Substitutions in an antibody Fv directed at ribosomal protein uS15

The target is small ribosomal subunit protein uS15, whose residues appear below without a chain prefix: MSLDTTEKQQLINANQTHGTDTGSVEVQVAMLSERITKLSSHLQENKHDFSSRQGLLKMIGRRKRLLSYVRGKSEQRYNGLITKLGIRG

The starting Fv, with its heavy chain (HC) and light chain (LC) each numbered sequentially: VH: EVQLVQSGAELKKPGESLKISCKASGYIFIYSYFVWVRQMPGEGLEWMGSIYLENLKTRYSLSFEGRVTFSVDKSTTTAYLQWSSLKVSDSAIYYCARQNLMSIGLDADIPWGQGTLVTVSS VL: DIVMTQSPSSLSASVGDRVTITCRASQSLLLGVNWYQQKPGKAPKVLIYAASNLASGIPSRFSGSGSGSHFTLTISSLQPEDFATYYCQEGLLLVNTTFGQGTKVEIK

This is the structural model for those sequences.
């Protein structure tokens, strides 16, 4: 059974134990991934929306930098994050 | 790791219907497209269309709209490609692929099925 | 629709040669192209995504470059296992997209 948007958000929220978790790198990557997914789907129906294409490129770049940071800190933390978010699958 | 296994080769006559399958093993994230690609004998790759797992919305290439139908059984994570009436010109290898939108712009592993050979001859 | 034109359509080269394949889009592509390798009887395999990023497990002799409407795939030192057909594909997504017509690489 596939994980829907509500279930994904609940899993992200369940990993927060303090208010500072809303700003953690893992939460930021999860939120960016949701935004990238939605914008990518939007662009399939609106291929000539150039401002949204530029926004997509910016978010992809930001997420890539955050993931590189996490991986530099811990390969295990990086692998756990990409598995949890479904990036590896 | 996601693997896609397609149904076996088909030998059909013009006018017959056909439904071929593409079963995903492993976890399939809901924000994924199943994609169908045709390769006619000795020819290149041709995008046929897609179905988005989250909302089951289909999109067809103009060449295939009205010729084929895509569907997905979410409980078995199996995508289907279906013709109501085959033509000899439908003889080709048909590939499925899955694209996970969560991995866009990263090291994107796009799994492909092994292909299904469809031969339509009178 | 975007038309993707590859050149050459085929080539023959020796082991160790540097091979360059080009792909032109009929209009500028902000999201670049993906490159695929397909060996006879096998499904395509992604080599390069987003114009220049090497996919996991792909040898470093493969590289991609380009932007806008002009993209290249380079094999720096051709190996016997590189006998295949290569395709470019418009954009990051394998959705609502177009493939180039392919470039067959034959090894002498």
């Amino acid at each position: 059974m596939s994980l829907d948007t509500t279930e994904k958000q609940q899993l992200i929220n369940a990993n927060q134990t303090h208010g500072t978790d809303t700003g953690s790198v893992e939460v930021q990557v999860a939120m960016l991934s949701e935004r990238i997914t939605k914008l990518s789907s939007h662009l399939q129906e609106n291929k000539h929306d150039f401002s949204s294409r530029q926004g997509l490129l910016k978010m992809i770049g930001r997420r890539k930098r955050l993931l590189s940071y996490v991986r530099g800190k811990s390969e295990q933390r990086y692998n756990g994050l990409i598995t949890k978010l479904g990036i590896r699958g | 790791e996601v693997q896609l296994v397609q149904s076996g080769a088909e030998l059909k006559k013009p006018g017959e219907s056909l439904k071929i399958s593409c079963k995903a093993s492993g976890y399939i994230f809901i924000y994924s497209y199943f994609v169908w690609v045709r390769q006619m004998p000795g020819e290149g790759l041709e995008w046929m269309g897609s179905i988005y797992l989250e909302n089951l919305k289909t999109r067809y290439s103009l060449s295939f709209e009205g010729r084929v139908t895509f569907s997905v059984d979410k409980s078995t994570t199996t995508a289907y490609l279906q013709w109501s009436s085959l033509k000899v010109s439908d003889s080709a290898i048909y590939y499925c692929a899955r694209q996970n939108l969560m991995s866009i712009g990263l090291d994107a592993d796009i799994p492909w099925g092994q292909g299904t050979l469809v031969t339509v001859s009178s | 629709d975007i038309v993707m034109t590859q050149s050459p359509s085929s080539l023959s080269a020796s082991v160790g040669d540097r091979v360059t394949i080009t792909c032109r889009a009929s209009q500028s592509l902000l999201l670049g192209v993906n490159w695929y390798q397909q060996k006879p009887g096998k499904a395509p395999k992604v080599l390069i995504y987003a114009a220049s990023n090497l996919a996991s497990g792909i040898p470093s002799r493969f590289s991609g470059s380009g932007s806008g409407s002009h993209f290249t795939l380079t094999i720096s030192s051709l190996q016997p296992e590189d006998f295949a057909t290569y395709y470019c594909q418009e954009g990051l997504l394998l959705v609502n997209t177009t493939f180039g017509q392919g470039t067959k690489v034959e090894i002498k």

All structures and binding changes described here are computed predictions, not measurements.

(1) The mutant LC Ser28Glu is predicted to leave binding about the same. Neither the serine nor the glutamate at this CDR-L1 position holds a steady contact with the target, so the added negative charge has no evident partner. Elsewhere, HC Ile104 gains packing against Ile36, to no clear benefit. The starting design remains the parent sequence.

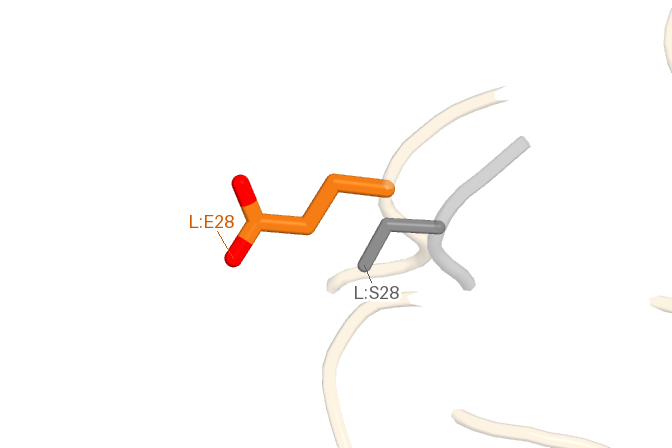
LC Ser28Glu, with no target residue near enough to draw; in the close-ups, old side chains are gray, new ones orange and target residues blue. The close-ups each come from a single predicted structure, whose polar contacts are dashed; some don't hold up in repeat predictions, and the text doesn't count them.

(2) With HC Phe29Tyr/LC Asn53Tyr, predicted affinity is essentially unchanged. In CDR-H1, the phenylalanine rests against Gly86, whereas the tyrosine makes no lasting contact. In CDR-L2, a hydrogen bond from the asparagine to Lys64 gives way to packing of the new ring on the same lysine, and HC Ile104 again reaches Ile36. Either these contacts matter little or the gains and losses cancel. The parent sequence is kept.

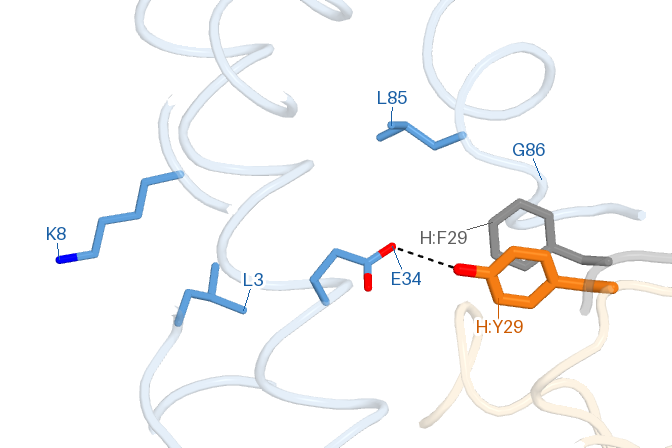
HC Phe29Tyr, shown with target Leu3, Lys8, Glu34, Leu85 and Gly86.

(3) LC Val95Ile makes no appreciable difference to predicted binding. Both valine and isoleucine at this CDR-L3 position lie against Gln44. The substitution keeps a branched, nonpolar side chain, and its extra carbon finds no new partner. It is not carried forward.

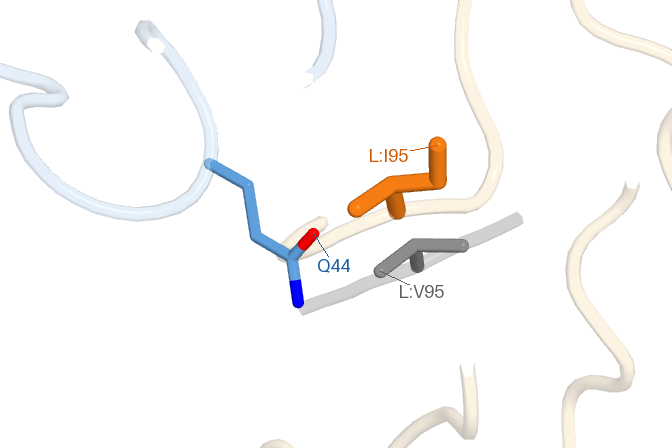
LC Val95Ile beside target Gln44.

(4) HC Ile104Thr/LC Leu29Val is predicted to impair binding severely. In the parent sequence, HC Ile104 of CDR-H3 packs against Ile60 and hydrogen bonds to Arg63 through its backbone, while LC Leu29 of CDR-L1 only grazes Arg53. The mutant cannot be placed reliably on the target, so its contacts are unknown. Putting a smaller, polar threonine on a hydrophobic surface is the likelier cause, although the shorter valine could also disturb its own loop. Both substitutions are discarded.

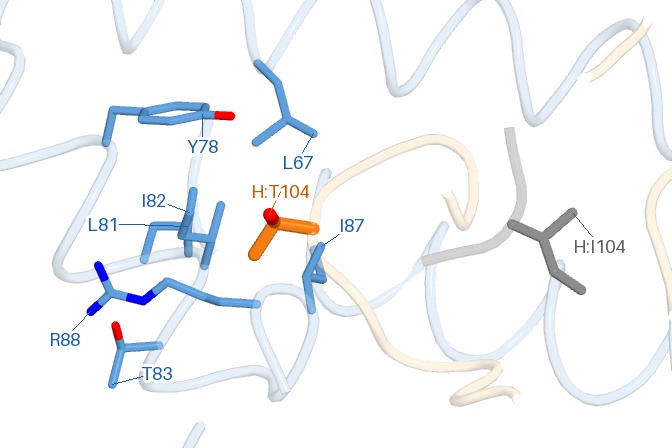
HC Ile104Thr laid onto the pose of the parent sequence, with target Leu67, Tyr78, Leu81, Ile82, Thr83, Ile87 and Arg88.

(5) For HC Asp107Asn, predicted affinity increases. The aspartate in CDR-H3 has no steady contact, and the asparagine lightly brushes Ile87 and Arg88. Around it, HC Lys57 gains packing on Glu45, HC Ile104 meets Ile36 and LC Asn96 forms a hydrogen bond to the Gln44 backbone, while HC Met102 loses Ile87. The faint local contacts hardly explain the gain. A neutral amide may be easier than a carboxylate to hold at the edge of the interface, or may let the loop settle differently. This mutant becomes the parent sequence.

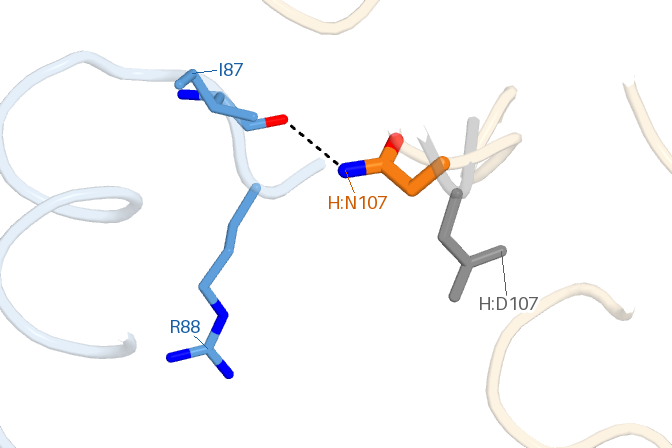
HC Asp107Asn next to target Ile87 and Arg88.

(6) HC Phe29Leu/HC Leu101Asn is a poorer predicted binder. Leucine at HC position 29 preserves the phenylalanine's packing on Leu85 and Gly86. In CDR-H3, however, HC Leu101 lies across Thr37, Ser40 and Ser41 of a target helix, and the asparagine retains only Thr37, through packing and a backbone hydrogen bond. HC Tyr31, Tyr52 and Lys57 also lose packing along this stretch, despite new LC contacts with Lys47, Arg53 and Leu56. The reduced nonpolar cover of the helix plausibly accounts for the decline, though neither substitution is tested alone. The parent sequence stands.

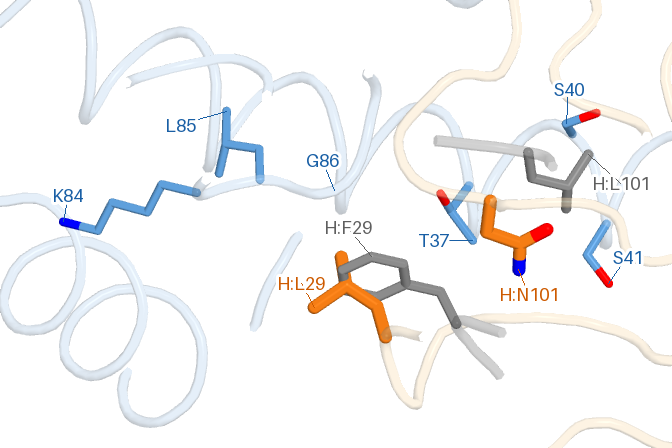
HC Leu101Asn and HC Phe29Leu, with target Thr37, Ser40, Ser41, Lys84, Leu85 and Gly86.

(7) The pair HC Phe29Ser/LC Ser28Glu is predicted to improve binding. The serine gives up the ring's packing on Leu85 and Gly86 and just reaches Gly89, while the glutamate still has no steady partner. HC Lys57 also loses its packing and salt bridge with Glu45, so the contacts do not explain the improvement. Since LC Ser28Glu was neutral in an earlier background, the serine may be responsible, perhaps by leaving more room for the target's C-terminal tail. Both substitutions enter the parent sequence.

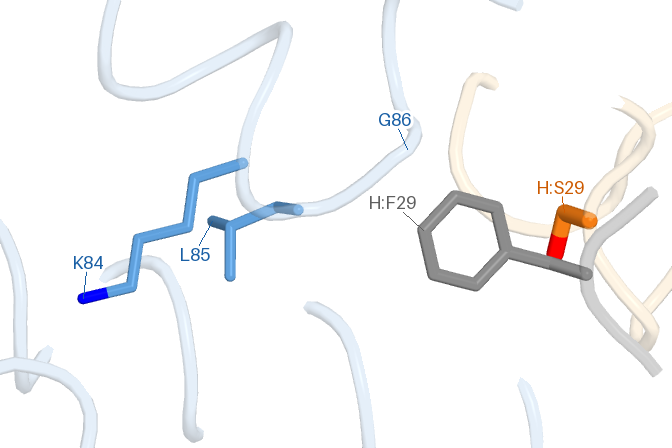
HC Phe29Ser near target Lys84, Leu85 and Gly86.

(8) Predicted affinity holds roughly level with HC Tyr27Asn. The CDR-H1 tyrosine packs on Gly89, which the smaller asparagine scarcely reaches, and HC Ser29 gains a backbone-to-backbone hydrogen bond with that glycine. The ring appears dispensable, possibly because the new bond compensates. The parent sequence is unchanged.

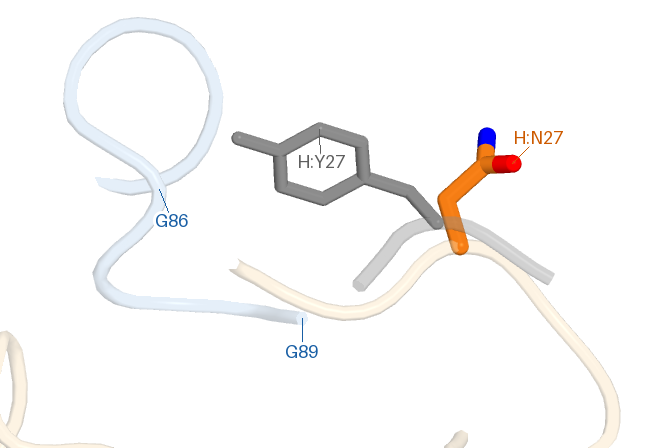
HC Tyr27Asn with target Gly86 and Gly89.

(9) HC Ile104Gln/HC Leu106Asp brings a large decrease in predicted affinity. In the parent sequence, HC Ile104 packs on Ile36 and keeps its backbone bond to Arg63, while HC Leu106 sits among Arg63, Lys64, Leu67 and Ile87. No dependable binding pose emerges for the mutant. Both substitutions replace a hydrophobic CDR-H3 side chain with a polar one that is costly to strip of water. Aspartate might seem suited to the nearby arginine and lysine, but it would also have to face Leu67 and Ile87. The two effects cannot be separated, and neither substitution is retained.

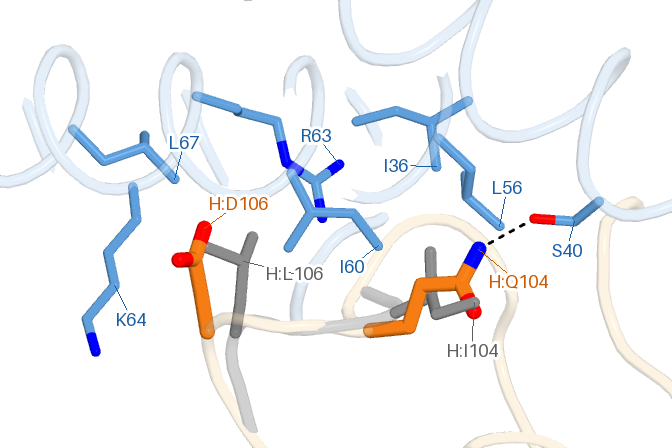
HC Leu106Asp and HC Ile104Gln among target Ile36, Ser40, Leu56, Ile60, Arg63, Lys64 and Leu67.

(10) HC Asn100Ile/HC Ser103Gly is a far poorer predicted binder. In the parent CDR-H3, the asparagine hydrogen bonds to the backbone of Gly86 and Gly89, and the serine rests on Ile87. The modelled placement of the mutant is too uncertain for contacts to be assigned. An isoleucine side chain cannot make those hydrogen bonds, and glycine both removes a side chain and adds flexibility, so either could loosen the hold on the target's tail. The pair is set aside.

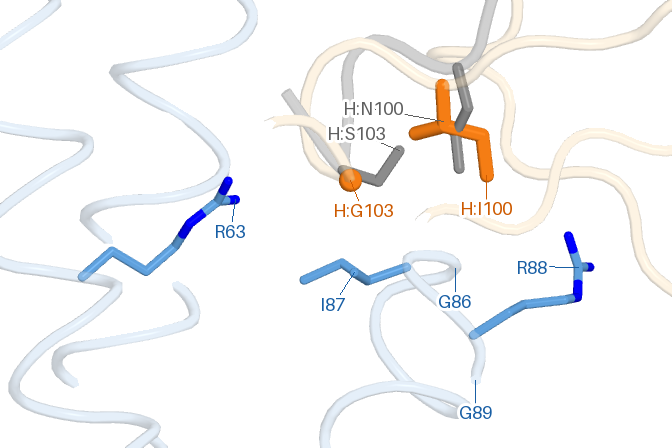
HC Asn100Ile and HC Ser103Gly, with target Arg63, Gly86, Ile87, Arg88 and Gly89.

(11) With HC Asn100Asp/LC Ala51Ser, predicted affinity decreases. The aspartate loses the bonds to Gly86 and Gly89 and keeps only a glancing contact with Gly86. LC position 51, in CDR-L2, has no steady contact before or after. The salt bridge from HC Lys57 to Glu45 returns and LC Leu30 packs on Phe50, without making up the deficit. Aspartate has nearly the shape of asparagine but cannot donate a side-chain hydrogen bond to a backbone carbonyl. Together with the isoleucine mutant, this suggests that HC position 100 needs a donor, although both mutants carry a second substitution. The parent sequence is retained.

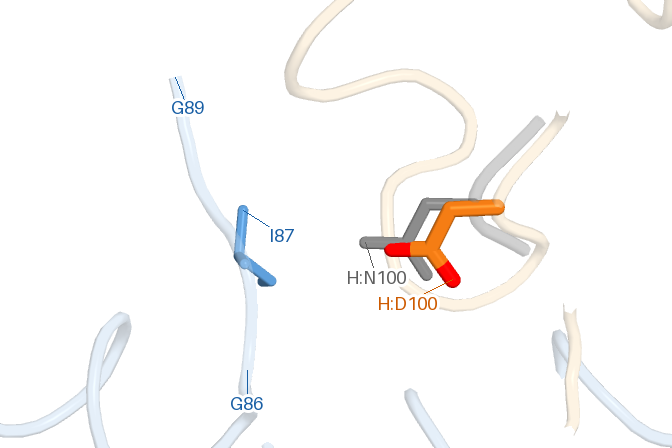
HC Asn100Asp facing target Gly86, Ile87 and Gly89.

(12) HC Leu106Arg is predicted to impair binding drastically. The leucine fits against Arg63, Lys64, Leu67 and Ile87, whereas the arginine mutant has no credible modelled pose. This single substitution isolates the importance of the position. Arginine probably suffers from its length and from repulsion by Arg63 and Lys64. Since the mutant containing aspartate also fared badly, the site seems to favor a nonpolar side chain over either charge. The leucine stays.

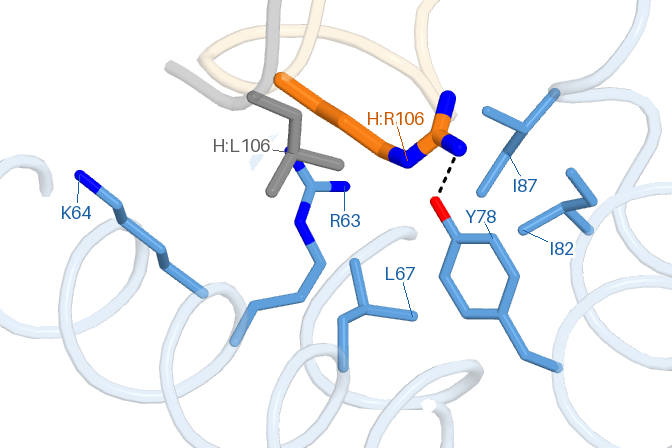
HC Leu106Arg with target Arg63, Lys64, Leu67, Tyr78, Ile82 and Ile87.

(13) The mutant LC Leu30Gly/LC Asn96Arg is predicted to impair binding. In CDR-L1, glycine forfeits the leucine's packing on Arg53 and only skims Leu57. In CDR-L3, arginine preserves the hydrogen bond to the Gln44 backbone but loses the backbone bond to Lys47, instead pressing its positive charge close to that lysine. HC Tyr52 loses Ser41, while HC Ser29 and Asn100 gain contacts with Gly89 and HC Tyr33 with Gln44. Lost packing and charge repulsion are both reasonable explanations, and neither substitution is adopted.

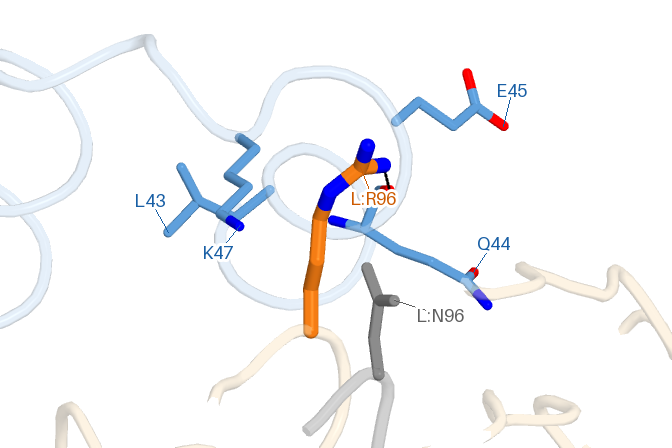
LC Asn96Arg near target Leu43, Gln44, Glu45 and Lys47.

(14) HC Ile30Thr/LC Leu31Phe is a better predicted binder. HC position 30 makes no steady contact as either residue. In CDR-L1, the leucine packs only on Leu57, but the phenylalanine spreads across Leu43, Arg53, Leu56 and Leu57. Its neighbors also engage, LC Glu28 with Phe50 and LC Leu30 with Leu43, and HC Ser29 bonds to the Gly89 backbone. Packing on Ser40 and Ser41 is lost, as is the bond from LC Asn53 to Lys64. The broad ring probably fills this leucine-rich patch more completely, although a contribution from the threonine cannot be excluded. This mutant is the new parent sequence.

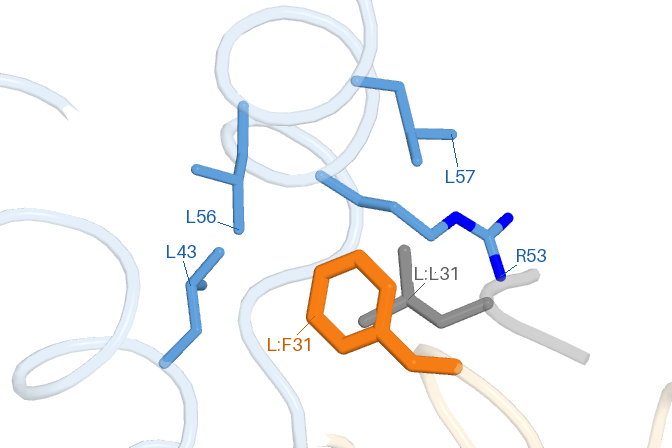
LC Leu31Phe against target Leu43, Arg53, Leu56 and Leu57.

(15) HC Tyr27Asn/LC Ala55Gln leaves predicted affinity much as it was. The tyrosine now only grazes Gly86 and Gly89, and the asparagine grazes Gly89, so little is lost. LC position 55, in CDR-L2, has no stable contact as alanine or glutamine. Both sites appear tolerant, and the parent sequence is kept.

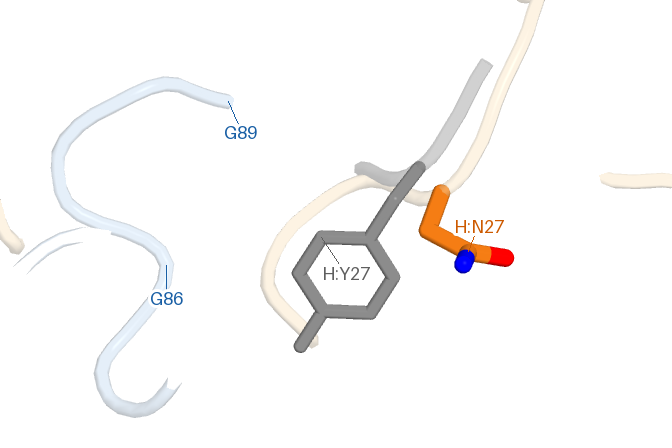
HC Tyr27Asn beside target Gly86 and Gly89.

(16) Predicted binding is largely indifferent to HC Asn55Asp. Neither residue at this CDR-H2 position makes steady contact with the target. The same amide-to-carboxylate exchange accompanied a decline at HC position 100, but here there is no bond with the target to break. The substitution is not carried forward.

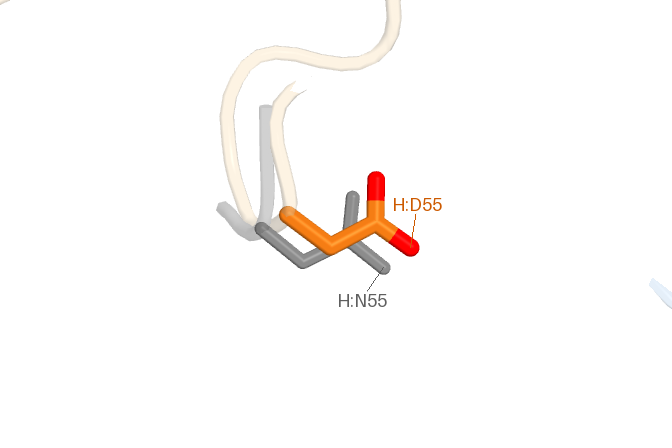
HC Asn55Asp, with no target residue close enough to be drawn.

The best design overall is mutant 14, which carries HC Phe29Ser/Ile30Thr/Asp107Asn and LC Ser28Glu/Leu31Phe. It is a far better predicted binder than the starting Fv, and its interface is modelled with confidence.

Its sequence is: VH: EVQLVQSGAELKKPGESLKISCKASGYISTYSYFVWVRQMPGEGLEWMGSIYLENLKTRYSLSFEGRVTFSVDKSTTTAYLQWSSLKVSDSAIYYCARQNLMSIGLNADIPWGQGTLVTVSS VL: DIVMTQSPSSLSASVGDRVTITCRASQELLFGVNWYQQKPGKAPKVLIYAASNLASGIPSRFSGSGSGSHFTLTISSLQPEDFATYYCQEGLLLVNTTFGQGTKVEIK

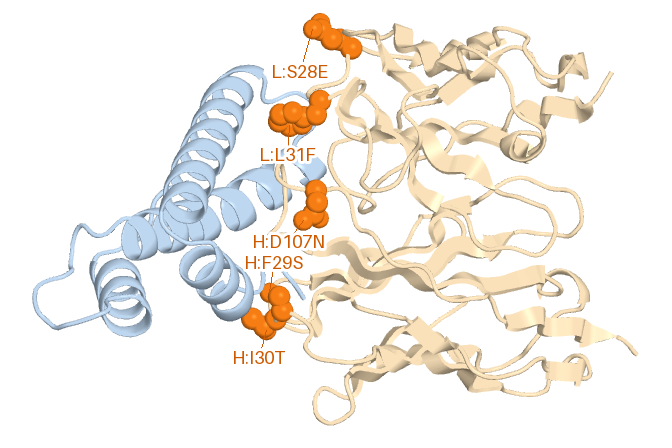
The whole final complex, with the target in pale blue, the Fv in pale orange and the side chains that differ from the start as orange spheres.

Against uS15, the predictions favor a hydrophobic CDR-H3 lying on the target's helices. HC Leu106, against Arg63, Lys64, Leu67 and Ile87, has the most direct support. HC Ile104 on Ile36 and HC Leu101 on Thr37 also appear to need nonpolar side chains, though they were changed only in pairs, and HC Met102 packs centrally but is untested. The target's tail is held through its backbone, which favors a neutral hydrogen bond donor such as HC Asn100, supported by HC Arg98. Nearby, the better designs carry a small serine at HC position 29 and a neutral asparagine at HC position 107.

On the LC side, the predictions favor an aromatic ring at position 31 over Leu43, Arg53, Leu56 and Leu57, with leucine beside it at position 30. Lys47 is well matched by the salt bridge from LC Glu90 and the backbone bond from the uncharged LC Asn96. Peripheral sites such as HC positions 27 and 55 accept the changes tried but offer no predicted gain. The changes to avoid are polar or charged replacements for the hydrophobic CDR-H3 residues, loss of the donor at HC position 100, glycine in place of packing side chains, and positive charge next to Lys47, Arg63 or Lys64.